# A minibinder against an McrC family protein

The binder covers a largely helical surface of an McrC family protein from Gammaproteobacteria, where aromatic and aliphatic side chains are bordered by loops and polar residues. All structures and outcomes here are computed, not measured.

Target sequence: MAHYDAALAWARLILQDESPLTGNGAHQAPSLLFPMEVMFESFVAKHLARQLNNGYSLRTQISSFSLVTHNKQNWFRLKPDLLVQEDKVRRLVLDTKWKLLDGKKANGSEKYGLDQHDFYQLHAYGQSYLDGQGDVILIYPKTGSFEEPLPVFTFPNGLRLWVLPFCLQDRRLLLPPCGALQAFFTNSC

Starting binder, 94 residues: NSISEFLSKPMNKKQLEEFIEALLEFVEEEIGDDDDMKIIYKTLKSFKKAAKKVDDDDKEEIEMIQLALQFFLILLESEKMKEILKKAVKKLKN

A model of the two together, with the target as the first chain:
């Protein structure tokens, strides 16, 4: 039995991508970033599917909608990492981010270390895939500096954005203590 | 308990480098004719290189390297790698 197959496939990718072009000089893990993003997305997809309650399914490789139509052509395809469906009805849009957050930086200038462009992206996903209502989720790795779900973010039209930690060790998404998200996922506590 | 607790705590640059070096030592003992262990060894050397390049005041970059290493070790989870990890953590708890 090959105990290491997934890890070795990605280790070979890491070793091939050690060029200076894969990195940001200011943040000194540059040669490791691109493979880690792909590995994190795959890891979350695999284990989140197991965390869903019966009646829900997880899709990957989603490209059903585009941002605009120009001359009867669809341009700028919207590609969320993950989509939760209930009998083909779209219920949640989720994206993974291989980035660090800091839950103690809960202020308007630092914003936990969140990136505004990620919020633009999830807003666009929510508008197109969820008709502007419901819940979209940003998933970051759980760390010592980001251990708990952030308080919910609400867009003006009521679409909600959740920022949730994924625990790599426990292989599960940490949910807010109560609310709309509990119905979708098994309670492993 | 103690291994999981050790890995969850932020490391400074020196601690991170020492941890990677301990991993390299014990992985090297297991290489033999095992091509998988050779690839694991080379990958850990890449982590060591990244840790060595980082500024010791850059806490975010150190945490990112530590997180990436932790994820790699989780993906490698096997009885052999668990034993190697136990040895490395034990060496560093002194």
């Amino acid at each position: 039995m090959a105990h290491y197959d997934a890890a070795l496939a990605w280790a070979r990718l890491i070793l091939q991508d050690e060029s200076p072009l894969t990195g940001n000089g200011a943040h000194q893990a540059p040669s490791l970033l691109f493979p880690m993003e792909v590995m994190f997305e795959s890891f979350v997809a695999k284990h989140l599917a197991r965390q869903l309650n019966n009646g829900y399914s997880l899709r990957t490789q989603i490209s059903s909608f585009s941002l605009v139509t120009h001359n009867k052509q669809n341009w700028f395809r919207l590609k969320p990492d993950l989509l939760v469906q209930e009998d083909k009805v779209r219920r949640l849009v989720l994206d993974t981010k291989w980035k660090l957050l800091d839950g103690k930086k809960a202020n308007g200038s630092e914003k936990y270390g969140l990136d505004q462009h990620d919020f633009y992206q999830l807003h666009a996903y929510g508008q197109s895939y969820l008709d502007g209502q419901g819940d979209v989720i940003l998933i970051y790795p759980k760390t010592g500096s980001f251990e708990e779900p952030l308080p919910v973010f609400t867009f003006p039209n009521g679409l909600r954005l959740w920022v949730l930690p994924f625990c790599l060790q426990d292989r599960r998404l940490l949910l807010p203590p109560c609310g709309a998200l509990q119905a979708f996922f098994t309670n492993s506590c | 308990n103690s291994i999981s607790e050790f890995l969850s705590k932020p490391m400074n640059k020196k601690q991170l480098e020492e941890f990677i070096e301990a991993l390299l030592e014990f992985v090297e003992e297991e290489i033999g004719d095992d091509d998988d262990m050779k690839i694991i060894y080379k990958t850990l050397k890449s982590f060591k290189k990244a840790a060595k390049k980082v500024d010791d005041d850059d806490k975010e970059e150190i945490e990112m390297i530590q997180l990436a290493l932790q994820f790699f070790l989780i993906l490698l989870e096997s009885e052999k790698m668990k034993e190697i990890l136990k040895k490395a953590v034990k060496k560093l708890k002194n």

Each step applies one or more swaps to the binder and compares the result with the current lead, the best design so far. A step is carried forward only if it is predicted to bind better.

## L to I at position 76

Scored against the target, the variant with L to I at position 76 shows no predicted change in affinity. At the end of binder helix 4, leucine rests against target Y4 and A7. Isoleucine keeps only Y4, apparently at little cost.

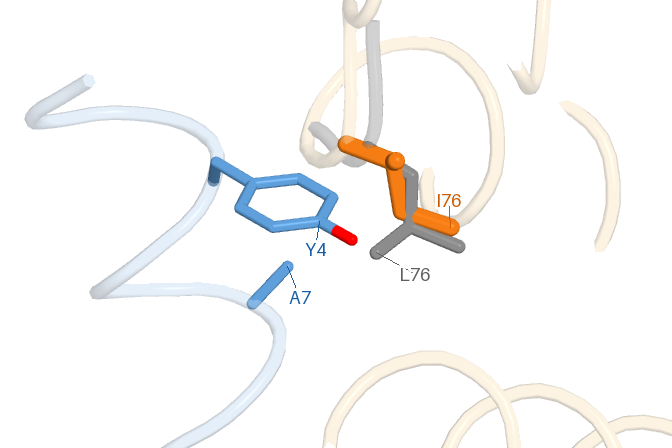
L to I at position 76 beside target Y4 and A7, with the old side chain gray, the new one orange and target residues blue. Dashes in these pictures mark polar contacts in a single prediction; the text counts only contacts that most of the models share.

## I to S at position 74

I to S at position 74 is expected to come out far behind the current lead. In helix 4, isoleucine packs against target L168. Serine loses that contact, and its backbone hydrogen bonds to target R171. Neither this bond nor new contacts elsewhere seem to replace the hydrophobic packing.

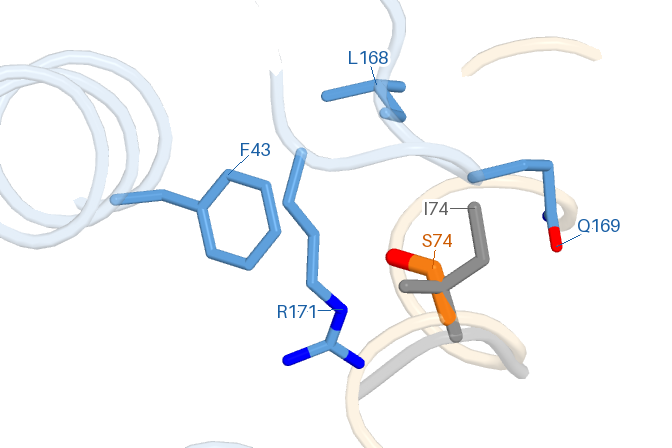
I to S at position 74, with target F43, L168, Q169 and R171.

## K to T at position 53

With K to T at position 53, predicted binding is equivalent to the current lead's. Neither residue makes lasting contact with the target from this spot in helix 3, which probably explains the tolerance.

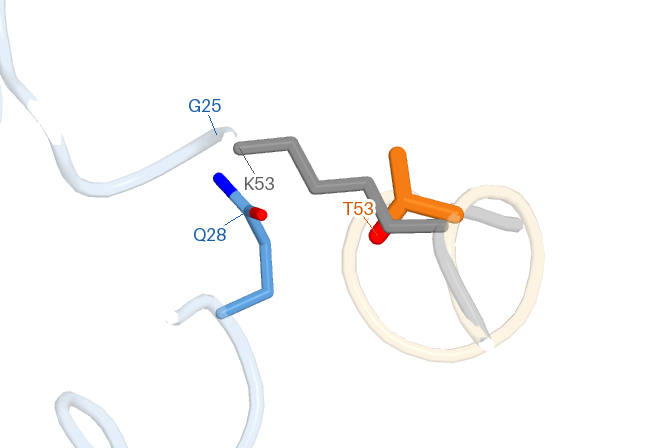
K to T at position 53, with target G25 and Q28.

## S to H at position 4, S to R at 46, A to L at 50, I to W at 74

This variant is modelled to engage the target less strongly than the current lead. Yet each swap adds contacts. Binder H4 hydrogen bonds to target Q169, R46 forms a salt bridge with target E18, L50 reaches target P30 and L32, and W74 adds target Q169 to L168. Binder L75 loses target W10, but the contacts do not clearly explain the decline.

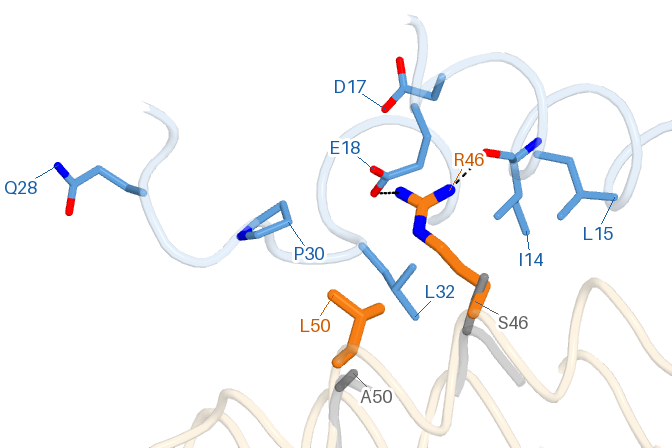
S to R at position 46 and A to L at 50, with target I14, L15, E18, P30 and L32.

## E to D at position 60, E to K at 61, F to H at 71, L to M at 76

Relative to the current lead, this combination is predicted to bind worse. Binder F71, in helix 4, sits among target M36, M39, F40, F43, W98 and L168. The smaller, more polar histidine loses M39 and F40, a plausible cause, though it is not tested alone. Binder M76 trades target Y4 for L8, while positions 60 and 61 lie at the fringe.

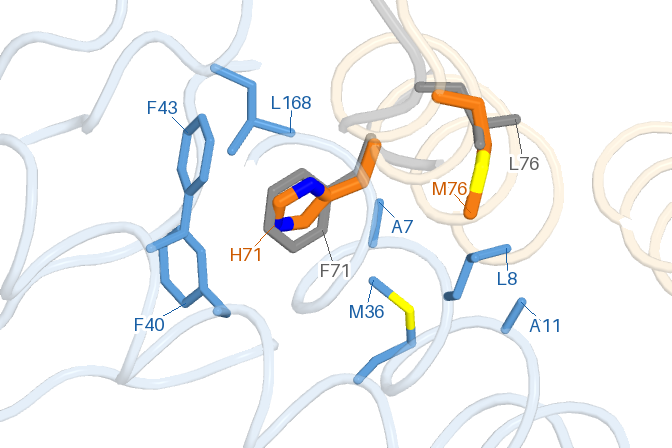
F to H at position 71 and L to M at 76, with target A7, L8, M36, F40, F43 and L168.

## A to N at position 68

For A to N at position 68, the prediction is that binding improves. Alanine, in helix 4, touches target M36. Asparagine keeps that contact and hydrogen bonds to target W98, suggesting that a small amide suits the edge of this hydrophobic patch. Among other shifts, binder D36 gains a salt bridge with target R12. This variant becomes the current lead.

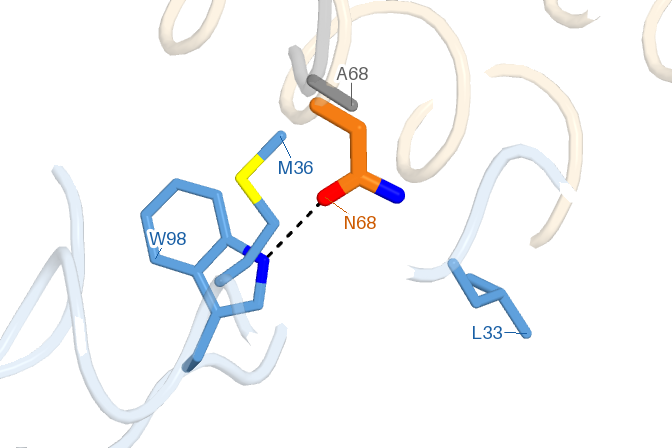
A to N at position 68, with target L33, M36 and W98.

## S to G at position 8

The variant with S to G at position 8 shows no change in computed affinity. The serine, in helix 1, only grazes target G144. Losing that touch, and the one between binder S4 and target Q169, appears to matter little.

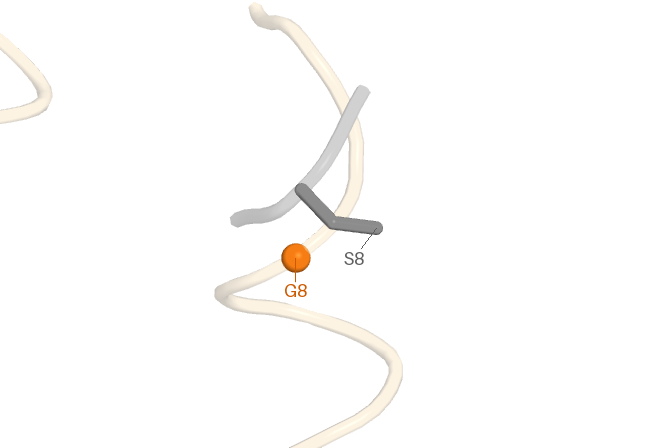
S to G at position 8, with no target residue close enough to be drawn.

## N to L at position 1, I to M at 40, I to V at 65, F to W at 71

These swaps together are expected to finish far behind the current lead. Binder W71 keeps all of phenylalanine's partners and adds target W10, while binder M40 settles against target Y4 and L8. Positions 1 and 65 stay off the interface. However, the salt bridge from binder D36 to target R12 disappears. The larger ring may disturb the fit, but no swap is isolated.

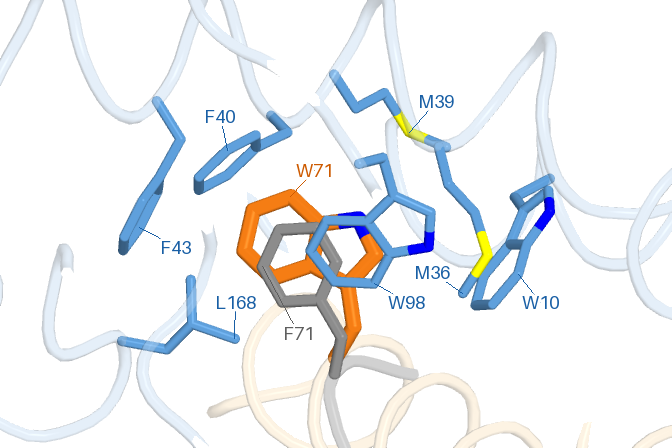
F to W at position 71, with target W10, M36, M39, F40, F43, W98 and L168.

## K to Q at position 42, E to K at 60, I to G at 74, L to F at 76

Against the current lead, the computed result for this set is far worse. Glycine at 74 gives up packing on target F43 and L168 for a backbone hydrogen bond to R171, echoing the serine variant and making it the likeliest cause. Binder F76 moves from target L8 to Y4 and A7, and its backbone also bonds to R171. Contacts at 42 and 60 are unchanged.

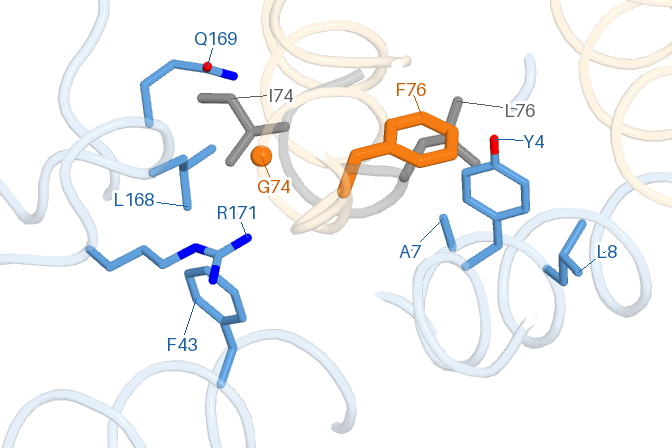
I to G at position 74 and L to F at 76, with target Y4, A7, L8, F43, L168 and R171.

## S to N at position 4, I to V at 39, I to V at 74, L to M at 76

This variant is predicted to engage the target more strongly, and it becomes the current lead. Binder N4 stays against target Q169, and V74 preserves the packing on target F43 and L168. In helix 3, binder V39 trades target L15 for L8 while keeping A11 and R12. Binder M76 spans target Y4, A7 and L8, where leucine reached only L8, and binder D36 gains a hydrogen bond to Y4. A closer fit along the target's first helix may be responsible, but the credit belongs to the group.

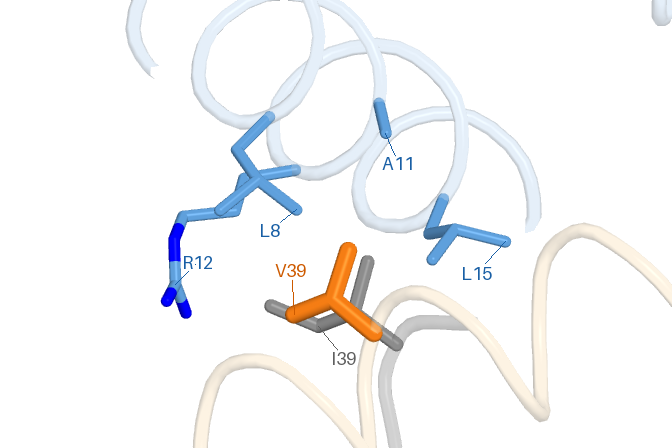
I to V at position 39, with target L8, A11, R12 and L15.

## M to Q at position 64

Relative to the current lead, M to Q at position 64 is predicted to bind about the same. Both side chains extend from helix 4 to lie against target L100, so a polar residue of similar length seems sufficient.

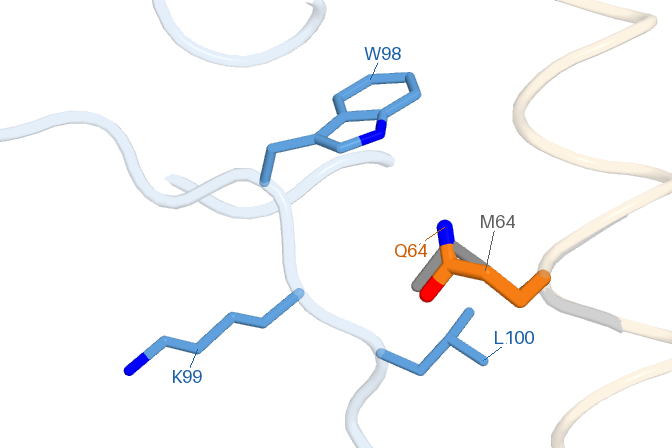
M to Q at position 64, with target W98, K99 and L100.

## E to Q at position 77

With E to Q at position 77, modelled binding holds. In the loop after helix 4, the salt bridge to target R171 becomes a hydrogen bond. The negative charge appears dispensable when a polar contact remains.

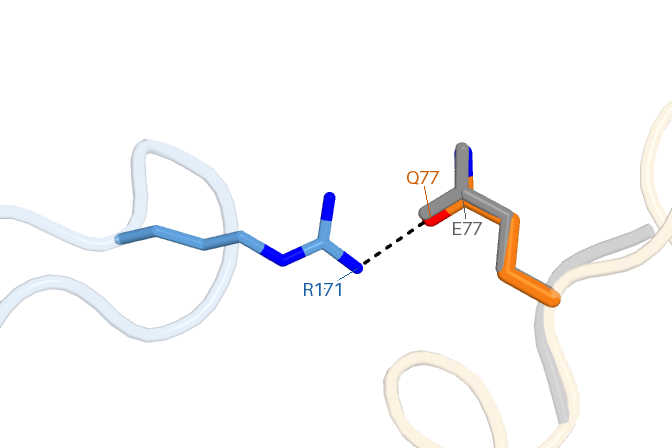
E to Q at position 77, with target R171.

## D to E at position 36, F to Y at 47, V to I at 74, L to M at 75

This variant shows a predicted loss in affinity, and the binder shifts on the target. Binder E36 loses all of aspartate's contacts with target Y4, L8 and R12, despite having the same charge. Binder M75 keeps target M39 but exchanges A7 and F43 for M36. Binder I74 adds target Q169, and Y47 only brushes target M36. The losses at 36 and 75 could be either causes or consequences of the shift.

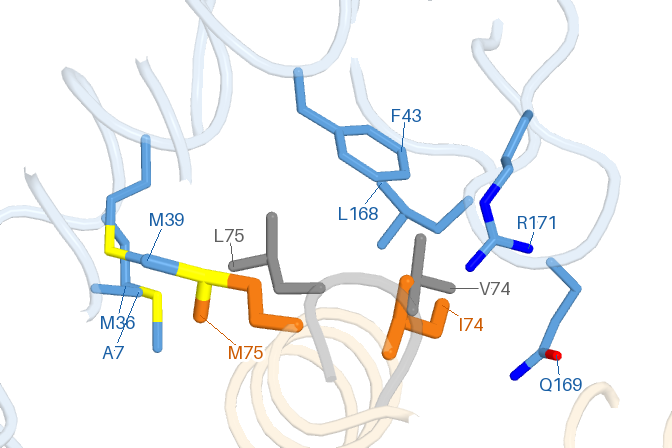
L to M at position 75 and V to I at 74, with target A7, M36, M39, F43, L168 and Q169.

## M to V at position 76

M to V at position 76 is expected to come out level with the current lead. Valine loses target A7 but keeps Y4 and L8, and binder I40 gains contact with L8. As with isoleucine earlier, the site seems to accept different aliphatic shapes.

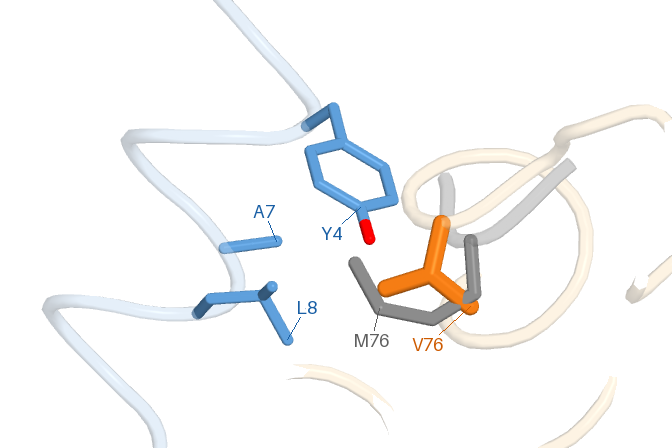
M to V at position 76, with target Y4, A7 and L8.

## D to P at position 56, N to T at 68, M to L at 76, E to D at 77

For this set, the computed comparison with the current lead is worse. Binder T68 touches target W10 and M36 but loses the hydrogen bond to W98, a likely though unproven cause. Binder L76 loses target L8, and D36 no longer hydrogen bonds to target Y4. Binder D77 keeps the salt bridge to target R171, while loop position 56 stays off the interface.

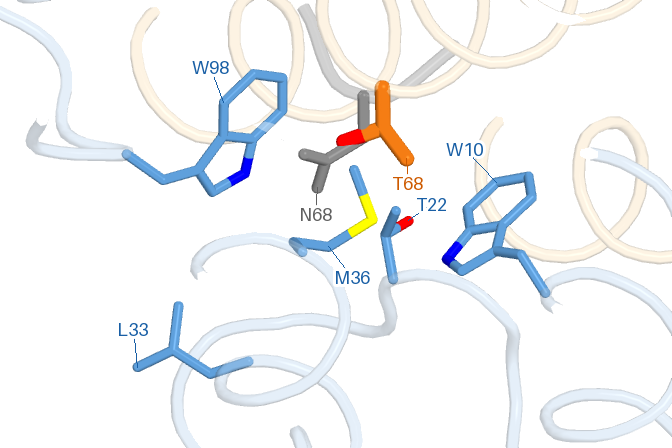
N to T at position 68, with target W10, L33, M36 and W98.

## L to M at position 7, E to D at 60, N to F at 68, V to T at 74

This variant is modelled to engage the target far less strongly than the current lead. Binder F68 packs against target L21, M36 and W98 but cannot make asparagine's hydrogen bond. Binder T74, shaped like valine but polar, keeps target F43, loses L168 and makes the familiar backbone bond to R171. Both may contribute, as may the loss of the salt bridge to target R12. Positions 7 and 60 remain marginal.

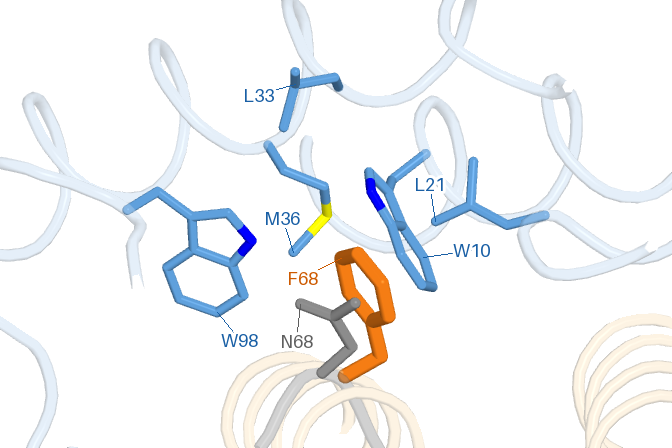
N to F at position 68, with target W10, L21, L33, M36 and W98.

## The resulting design

The best design carries A to N at position 68, S to N at 4, I to V at 39, I to V at 74 and L to M at 76. It is predicted to bind far better than the start, with a confidently modelled interface.

Final sequence: NSINEFLSKPMNKKQLEEFIEALLEFVEEEIGDDDDMKVIYKTLKSFKKAAKKVDDDDKEEIEMIQLNLQFFLVLMESEKMKEILKKAVKKLKN

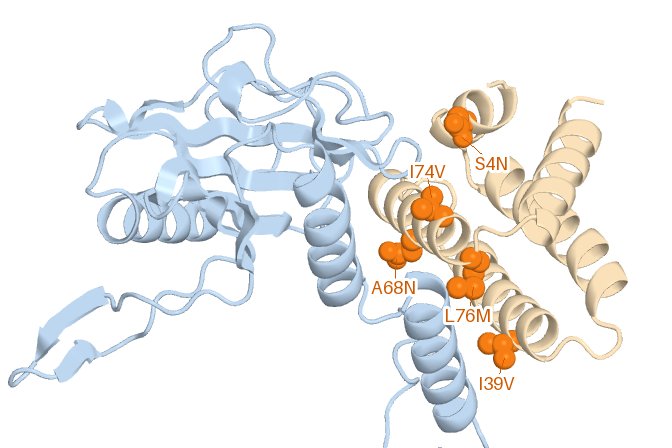
The final complex, with the target pale blue, the binder pale orange and side chains that differ from the start as orange spheres.

## What this target wants from a binder

The predictions favor an interface centered on binder helix 4. Phenylalanine at 71 fills the hydrophobic patch around target M36, F43 and W98, flanked by binder L67 and L75. Position 74 favors valine or isoleucine against target L168, and position 68 favors asparagine, which can hydrogen bond to target W98.

Along the target's first helix, the best model places aspartate at binder position 36 against Y4 and R12, with valine at 39 and an aliphatic residue at 76. At the other edge, binder E63 hydrogen bonds to target T143 and S145, though it is never varied. Positions 64 and 77 tolerate glutamine.

The clearest thing to avoid is a small polar residue or glycine at 74. The predictions also disfavor histidine or tryptophan at 71, threonine or phenylalanine at 68, and glutamate at 36, although these appear only alongside other swaps. Added contacts alone do not ensure better predicted binding.